# Substitutions in a nanobody against a bacterial thioesterase

Target, a bacterial thioesterase: MDLAATLTFTVTDDDTAVAVGSGSLPVLGTPRLLAWCEAATCAAIDPTLADGSTSVGTRIQFEHLAASPVGAEVEVTATASYADGRLVRFVVAARHGHGGKVVASGEVTRVVVDAERFLGRL

Starting nanobody, numbered sequentially along its chain: EVQLVESGGGLVKPGGSLRLSCAASGFNVRRWTMAWFRQAPGKEREFVSAINMVGAIEYADSVKGRFTISRDNAKNSLYLQMNSLRAEDTAVYYCAADREFLPTLDRQEDYDYWGQGTLVTVSS

This is the structural model for those sequences.
Amino acid sequence: MDLAATLTFTVTDDDTAVAVGSGSLPVLGTPRLLAWCEAATCAAIDPTLADGSTSVGTRIQFEHLAASPVGAEVEVTATASYADGRLVRFVVAARHGHGGKVVASGEVTRVVVDAERFLGRL
Amino acid sequence: EVQLVESGGGLVKPGGSLRLSCAASGFNVRRWTMAWFRQAPGKEREFVSAINMVGAIEYADSVKGRFTISRDNAKNSLYLQMNSLRAEDTAVYYCAADREFLPTLDRQEDYDYWGQGTLVTVSS
Repeated sequence: MDLAATLTFTVTDDDTAVAVGSGSLPVLGTPRLLAWCEAATCAAIDPTLADGSTSVGTRIQFEHLAASPVGAEVEVTATASYADGRLVRFVVAARHGHGGKVVASGEVTRVVVDAERFLGRL
Repeated sequence: EVQLVESGGGLVKPGGSLRLSCAASGFNVRRWTMAWFRQAPGKEREFVSAINMVGAIEYADSVKGRFTISRDNAKNSLYLQMNSLRAEDTAVYYCAADREFLPTLDRQEDYDYWGQGTLVTVSS
């Protein structure tokens, strides 16, 4: 399994729990960190997809294990751990810098879909 | 070639149980969206239950708590366990499948593959 990606983000005021509505503190919000992890799963899978195909997130298991203040750099990785047909499961992790303190770990399942057919079946 | 073959229908008294099977060929049942629909005489086909490739399960309100959908990957088969059967459950039951992740599981027009049906009659 060779689908993987690494992305790096810097926490801004717009990324905090208070800003995203998930809490009252000015630290990286859990929903935003999860979105960054999903972005990494998209970065990992997108180069393999045919024109007109995309993927959608489905099952998620996620632990937000450390706080990240505004200005912190967060490295997010996604690595495929299982694939079966259109389903791809990723192990995701976030850290303060390369090889640094673990900020999050989890699992994100994506399913490959044809964009027009998916939207037309809503 | 994709094929779906239902079996297990029959005559049963109210309150009884039946287990329907759908043998699939031409694809792996764990990779597809699978569903049961039913059609009573003179009525439109209606949704009963579905299970998708990520393990999400849905039931029609009329069967919740009485019917259980499952699949057996080794036998490449879909099942419907029907308990506490009622006269209004009388219908031809159809196995349906689609290769894609469906955003809505209960729309019959989204399923490309259908079995021939198996008759369930619930009568005194």

All structures here were computed, and every effect on binding is a prediction drawn from them, not a measurement.

## Design 1: R31->Y/P103->E

The nanobody substitutions R31->Y/P103->E ranked worse than the starting design. They replaced a positive charge in CDR1 with an aromatic ring and a rigid proline in CDR3 with a flexible acid. Neither nanobody could be placed reliably on the target, so contacts could not explain the difference. The starting design was kept.

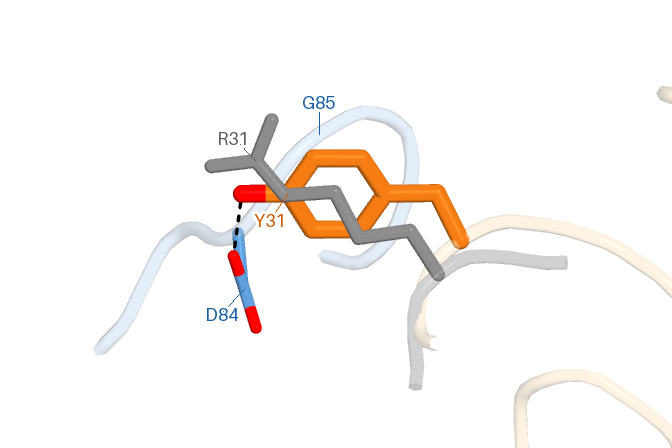
R31->Y near target D84 and G85, with the old side chain gray, the new one orange and the target residues blue. These views use one predicted model apiece and draw its polar contacts as dashes; a bond that most other predictions lack is treated as absent in the text.

## Design 2: A56->D/R99->E

With A56->D/R99->E, predicted binding was much stronger than for the starting design, and the nanobody took up a well-defined position. In CDR2, D56 formed a salt bridge with target R59. In CDR3, E99 made a salt bridge with target R117 and a backbone hydrogen bond to target R86.

Both acids thus met target arginines, in a region that may have repelled the nanobody's original R99. Their separate contributions were unknown, and both were carried forward.

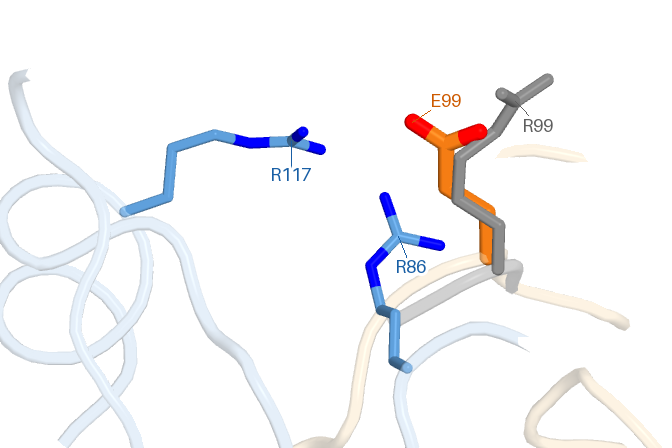
R99->E beside target R86 and R117.

## Design 3: E99->I/E100->Y

Predicted affinity decreased sharply when E99->I/E100->Y was applied to the best design so far. Both CDR3 glutamates had formed salt bridges with target R117, and E100 had also paired with target R86. With uncharged side chains in their place, no dependable model of the complex emerged. Removing neighboring acids together probably left the loop poorly matched to this basic surface.

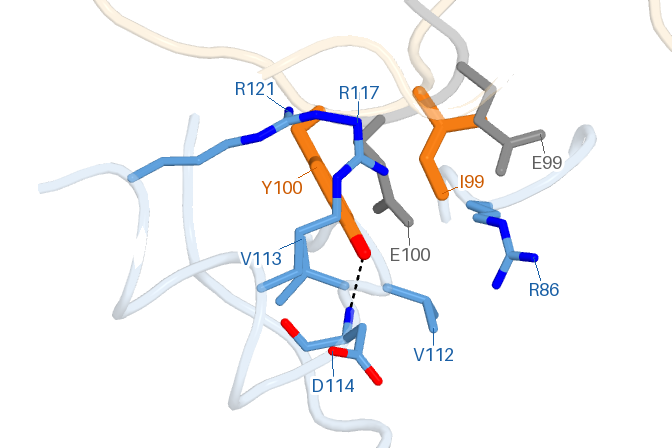
E99->I/E100->Y with target residues including R86, D114, R117 and R121.

## Design 4: D56->E/P103->W

D56->E/P103->W was predicted to destabilize the complex greatly relative to Design 2. Glutamate kept the charge at CDR2 position 56, yet the salt bridge with target R59 dwindled to a marginal contact. In CDR3, P103 had nestled against target F118, R121 and L122, whereas tryptophan rested only on F118.

New packing between nanobody M53 and target R86 did not compensate. Either larger side chain may have fitted poorly, and losing proline may also have loosened the loop.

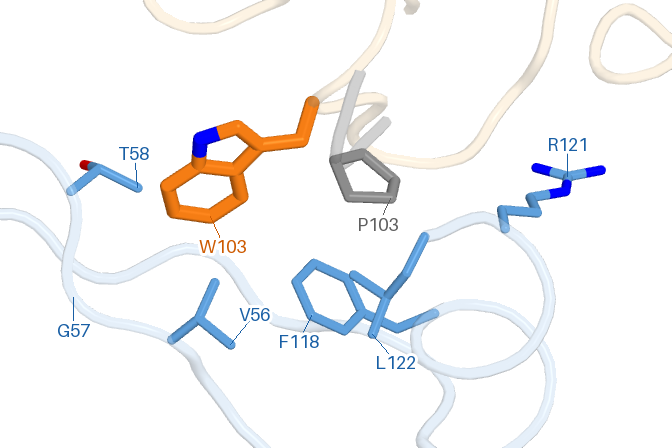
P103->W with target residues including F118, R121 and L122.

## Design 5: R31->N/E100->A

The R31->N/E100->A variant ranked far worse than the best design so far. R31 in CDR1 had lain against target D84 and G85, forming a salt bridge with D84, but the shorter, neutral asparagine only grazed target D84 and R86. In CDR3, A100 gave up the salt bridges to target R86 and R117 and scarcely reached R121. Charge pairing disappeared from both loops, so the cost could not be assigned to either alone.

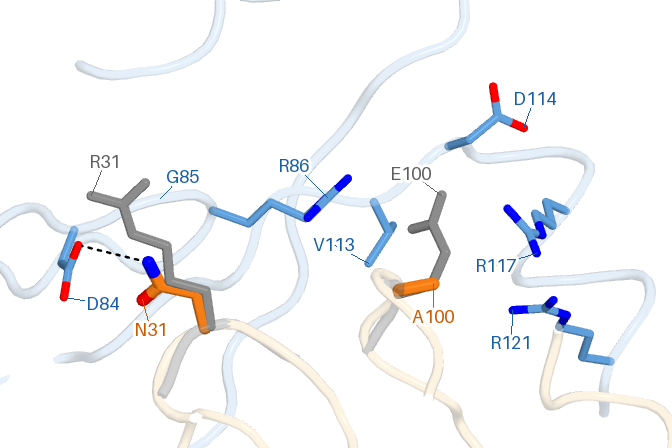
R31->N/E100->A with target residues including D84, G85, R86 and R117.

## Design 6: T104->Y

T104->Y was predicted to boost binding over Design 2. The small CDR3 threonine had only brushed target R121, while tyrosine packed against target L122. Laying an aromatic ring on a leucine can bury nonpolar surface, which apparently outweighed the loss of a hydrogen bond from nanobody R107 to the backbone of target L122. This became the best design so far, carrying D56, E99 and Y104.

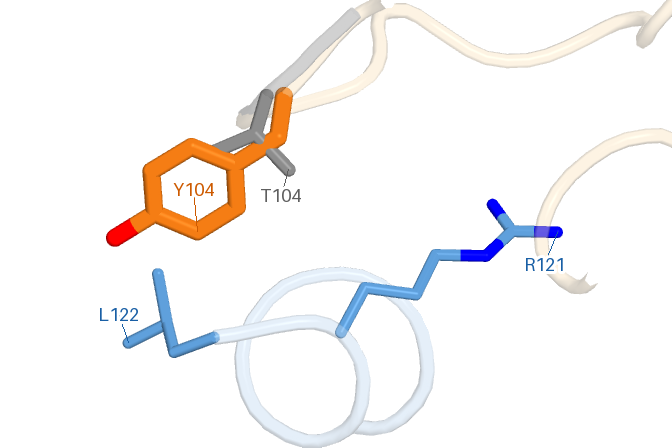
T104->Y beside target R121 and L122.

## Design 7: R31->S/L102->F

After R31->S/L102->F, predicted binding was much weaker than for Design 6. Serine in CDR1 offered target D84 a hydrogen bond in place of arginine's salt bridge and packing. In CDR3, phenylalanine leaned on target R121 as leucine had.

Elsewhere, nanobody E99 lost its salt bridge with target R117, although D110 gained one with target R121 and R107 regained its hydrogen bond to target L122. The lost charge pairs may have mattered more than these gains, but neither substitution was tested alone.

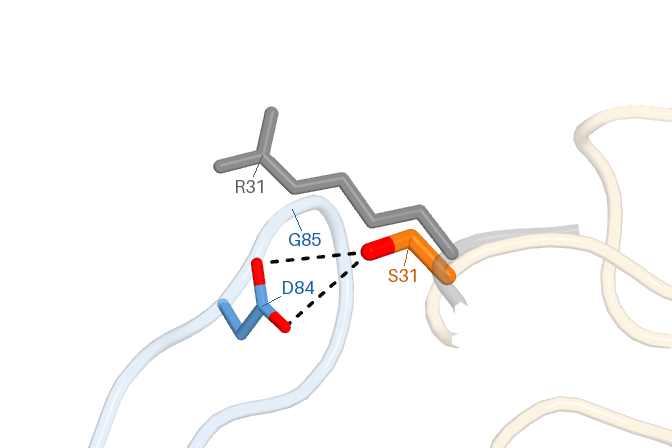
R31->S beside target D84 and G85.

## Design 8: M53->W/P103->Y

M53->W/P103->Y was predicted to diminish binding severely compared with the best design so far. M53 in CDR2 had made only glancing contact with target L87 and V111, while P103 had fitted against target F118, R121 and L122. The variant had no trustworthy placement on the target. Crowding by either aromatic ring, or a change in CDR3 shape, was a possible cause.

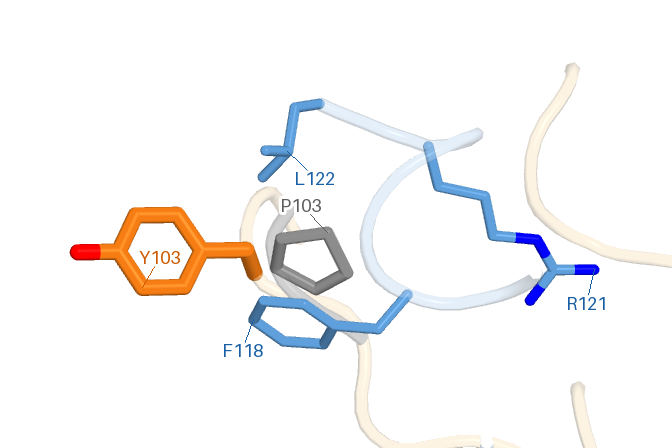
P103->Y with target F118, R121 and L122.

## Design 9: E99->K/F101->E

The CDR3 pair E99->K/F101->E ranked far worse than Design 6. There, E99 had formed salt bridges with target R86 and R117, and F101 had sat on a largely nonpolar patch made of target V56, T58, V111, V113 and F118.

The variant's binding geometry was uncertain, but both substitutions looked chemically unfavorable. Lysine would bring a positive charge toward arginines, and glutamate would have to shed water on a patch with no opposite charge.

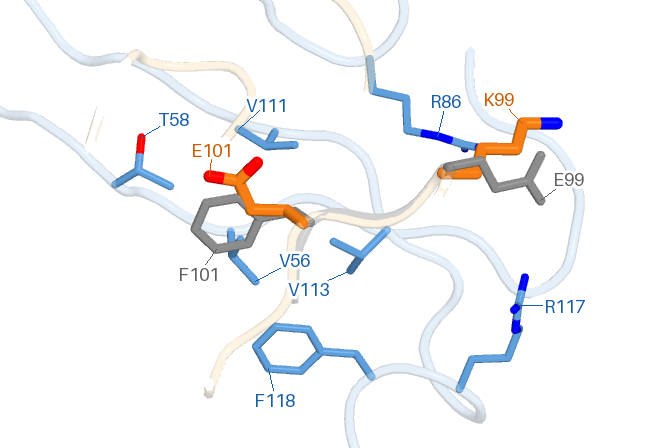
E99->K/F101->E laid onto the earlier design's pose, with target residues including R86, V111, R117 and F118.

## Design 10: R30->S/F101->Y

R30->S/F101->Y left predicted affinity about the same as in the best design so far. Tyrosine covered the same nonpolar patch as phenylalanine, suggesting room for its added hydroxyl. In CDR1, S30 kept only a slight contact with target D84, where R30 had formed a salt bridge. That bridge was either dispensable or its loss was offset by the tyrosine. Neither substitution was retained at this step.

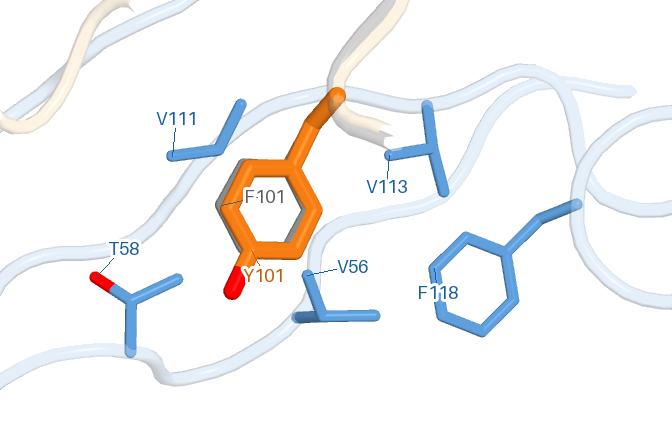
F101->Y among target V56, T58, V111, V113 and F118.

## Design 11: F101->S

On its own, F101->S produced a large decrease in predicted affinity from Design 6. Serine still touched target V111 but no longer reached V56, T58, V113 or F118. Nanobody D98 gained a salt bridge with target R117, and E100 a hydrogen bond to the backbone of target D114. Because these polar gains did not rescue the design, nonpolar bulk at position 101 appeared central to the interface.

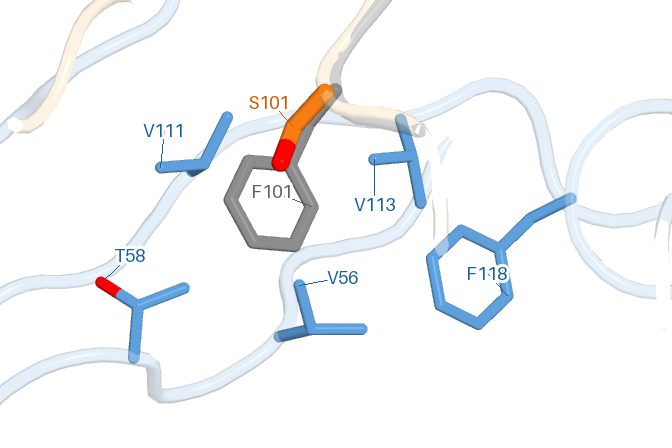
F101->S among target V56, T58, V111, V113 and F118.

## Design 12: E100->D

With E100->D, the nanobody ranked about level with the best design so far. Glutamate had packed against target R117 and R121 and formed a salt bridge with R117. The shorter aspartate paired with target R86, R117 and R121. Either acid seemed to suit this CDR3 position, and additional modeled salt bridges brought no clear benefit. E100 was kept.

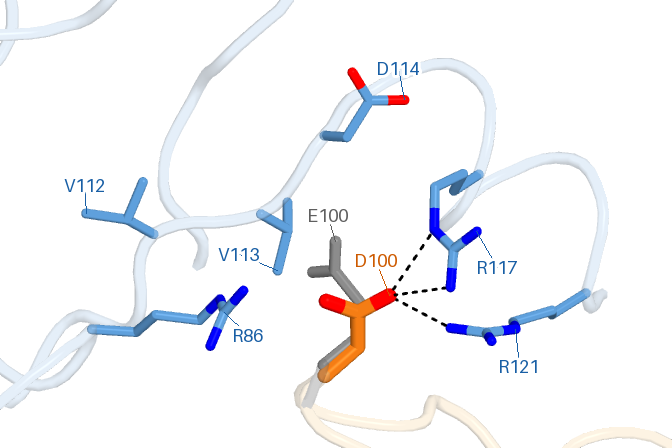
E100->D with target residues including R86, R117 and R121.

## Design 13: E100->Y/F101->L

Predicted binding was essentially unchanged by E100->Y/F101->L, and Design 6 remained the best design so far. Y100 lay against target R86 and R117 without charge pairing, while L101 retained only target V111 from the nonpolar patch. Nanobody V54 gained packing on target T58, and D98 formed a salt bridge with target R117 as E99 lost its own.

These adjustments may have made up for the missing contacts. An acid at position 100 was evidently not essential in this setting, and leucine seemed a workable replacement for the ring at 101.

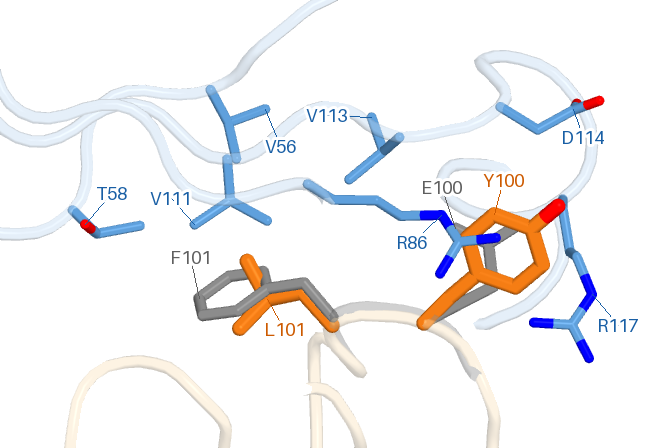
E100->Y/F101->L with target residues including T58, R86, V111 and R117.

## Design 14: E100->R/F101->L

E100->R/F101->L was predicted to destabilize the complex severely relative to Design 6. E100 had engaged target R117 and R121, and F101 the nonpolar patch, but the variant could not be positioned with confidence. It differed from Design 13 only in having arginine instead of tyrosine at position 100. That comparison implicated the arginine, probably through repulsion by the target's own arginines.

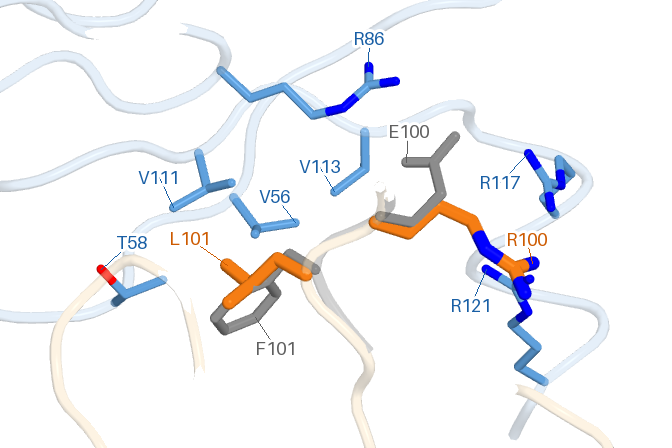
E100->R/F101->L superimposed on the earlier design's pose, with target residues including R86, V111, R117 and R121.

## Design 15: E100->R

E100->R alone made predicted binding far weaker than in the best design so far. It removed the acid that had paired with target R117, and no reliable binding geometry remained even with F101 intact. Position 100 had accommodated glutamate, aspartate and, alongside L101, tyrosine. The likeliest problem was therefore the positive charge near target R86, R117 and R121.

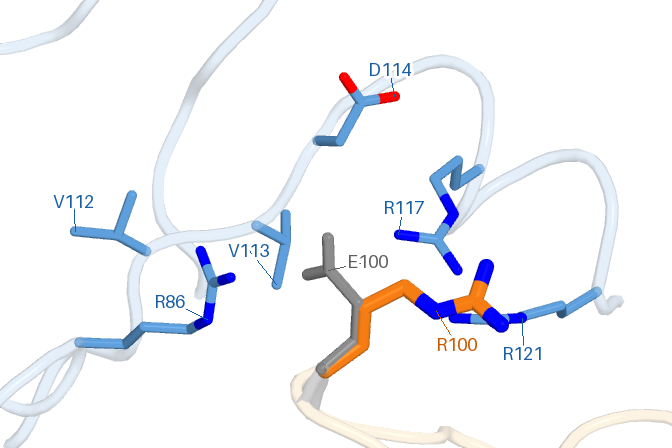
E100->R laid onto the earlier design's pose, with target residues including R86, R117 and R121.

## Design 16: F101->Y/L102->D

Predicted affinity increased over Design 6 with F101->Y/L102->D. Y101 preserved the packing across the nonpolar patch, while D102 exchanged leucine's contact with target R121 for a salt bridge with target R117.

The surrounding contacts rearranged. Nanobody D98 switched its salt bridge from target R121 to R117, while E99 and E100 lost theirs with R117. Nanobody M53 gained packing on target R86, and D110 a backbone hydrogen bond to target R117.

The neutral result with Y101 in Design 10 hinted that the new acid was responsible, although no variant isolated it. Both substitutions were carried forward.

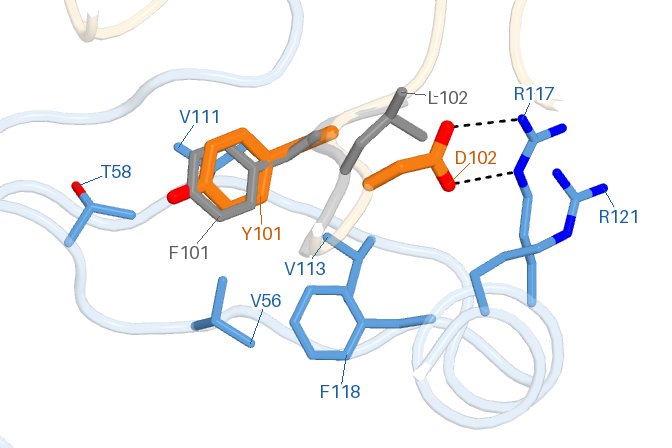
F101->Y/L102->D with target residues including V111, V113, R117, F118 and R121.

## Design 17: M53->P/D98->E

M53->P/D98->E ranked worse than Design 16, now the best design so far. Proline in CDR2 lost methionine's packing on target R86 and only skimmed L87. In CDR3, E98 maintained the salt bridge with target R117, but Y101 lost contact with target F118. Reduced packing offered a plausible explanation, though either the constrained proline or the longer acid could have shifted the loops.

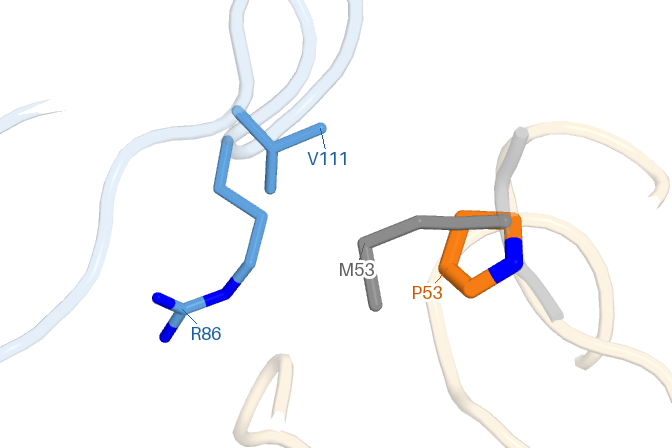
M53->P beside target R86 and V111.

## Design 18: D56->Y/D110->Y

D56->Y/D110->Y was predicted to diminish binding relative to Design 16. In CDR2, Y56 hardly touched target R59, the former salt-bridge partner of D56. In CDR3, Y110 still packed against target R121 and hydrogen-bonded to its backbone, but lacked D110's salt bridge with R121 and backbone hydrogen bond to target R117.

Nanobody D102 picked up a salt bridge with target R121, while R107 lost its hydrogen bond to that residue's backbone. Taken together, the acids appeared to suit these arginines better than the tyrosines did.

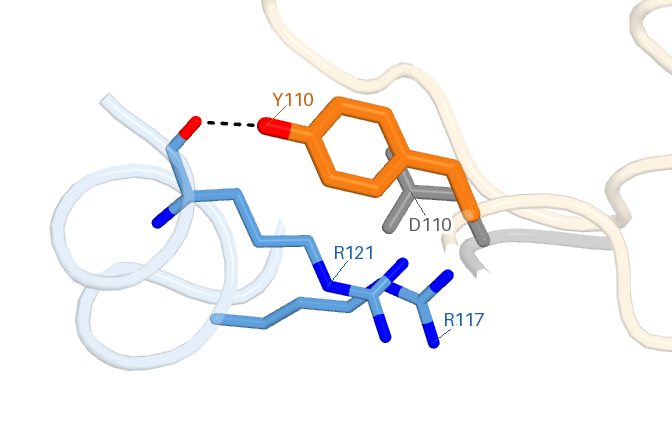
D110->Y beside target R117 and R121.

## The final design

Design 16 was the best overall, carrying A56->D/R99->E/F101->Y/L102->D/T104->Y. It ranked far better than the starting design, and its interface was modeled with confidence.

Final sequence: EVQLVESGGGLVKPGGSLRLSCAASGFNVRRWTMAWFRQAPGKEREFVSAINMVGDIEYADSVKGRFTISRDNAKNSLYLQMNSLRAEDTAVYYCAADEEYDPYLDRQEDYDYWGQGTLVTVSS

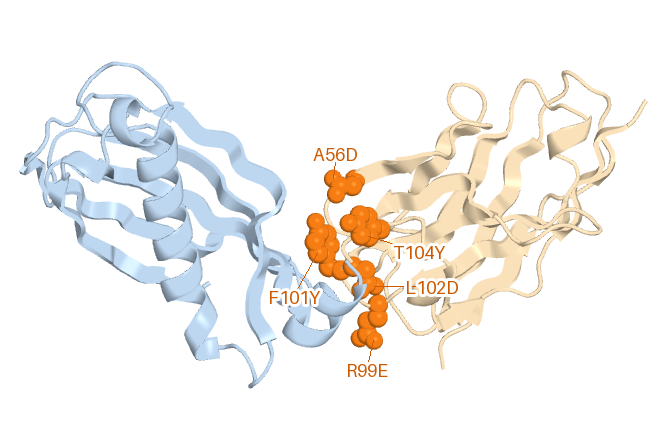
The whole final complex, with the target pale blue, the nanobody pale orange and the side chains that differ from the start as orange spheres.

## What this target wants from a binder

The predictions favored a nonpolar anchor flanked by acids. The anchor was nanobody position 101, where phenylalanine or tyrosine covered target V56, T58, V111, V113 and F118. Leucine was tolerated in one combination. Nearby, nanobody P103 fitted against target F118, R121 and L122, and tyrosine at 104 improved predicted binding, probably by packing on L122.

The favored CDR3 carried acids at 98, 99, 100, 102 and 110, facing the target's loop arginines R86, R117 and R121. Their partners shifted between designs, so overall charge complementarity seemed more important than any particular salt bridge. Outside CDR3, the best-ranked designs paired nanobody D56 with target R59 and nanobody R31 with target D84.

The predictions most clearly disfavored arginine at nanobody position 100 and a small polar side chain at 101. They also argued against a positive charge at 99, an acid at 101, removing the acids at 99 and 100 together, and replacing R31, M53, D56, P103 or D110, although that evidence came only from paired substitutions.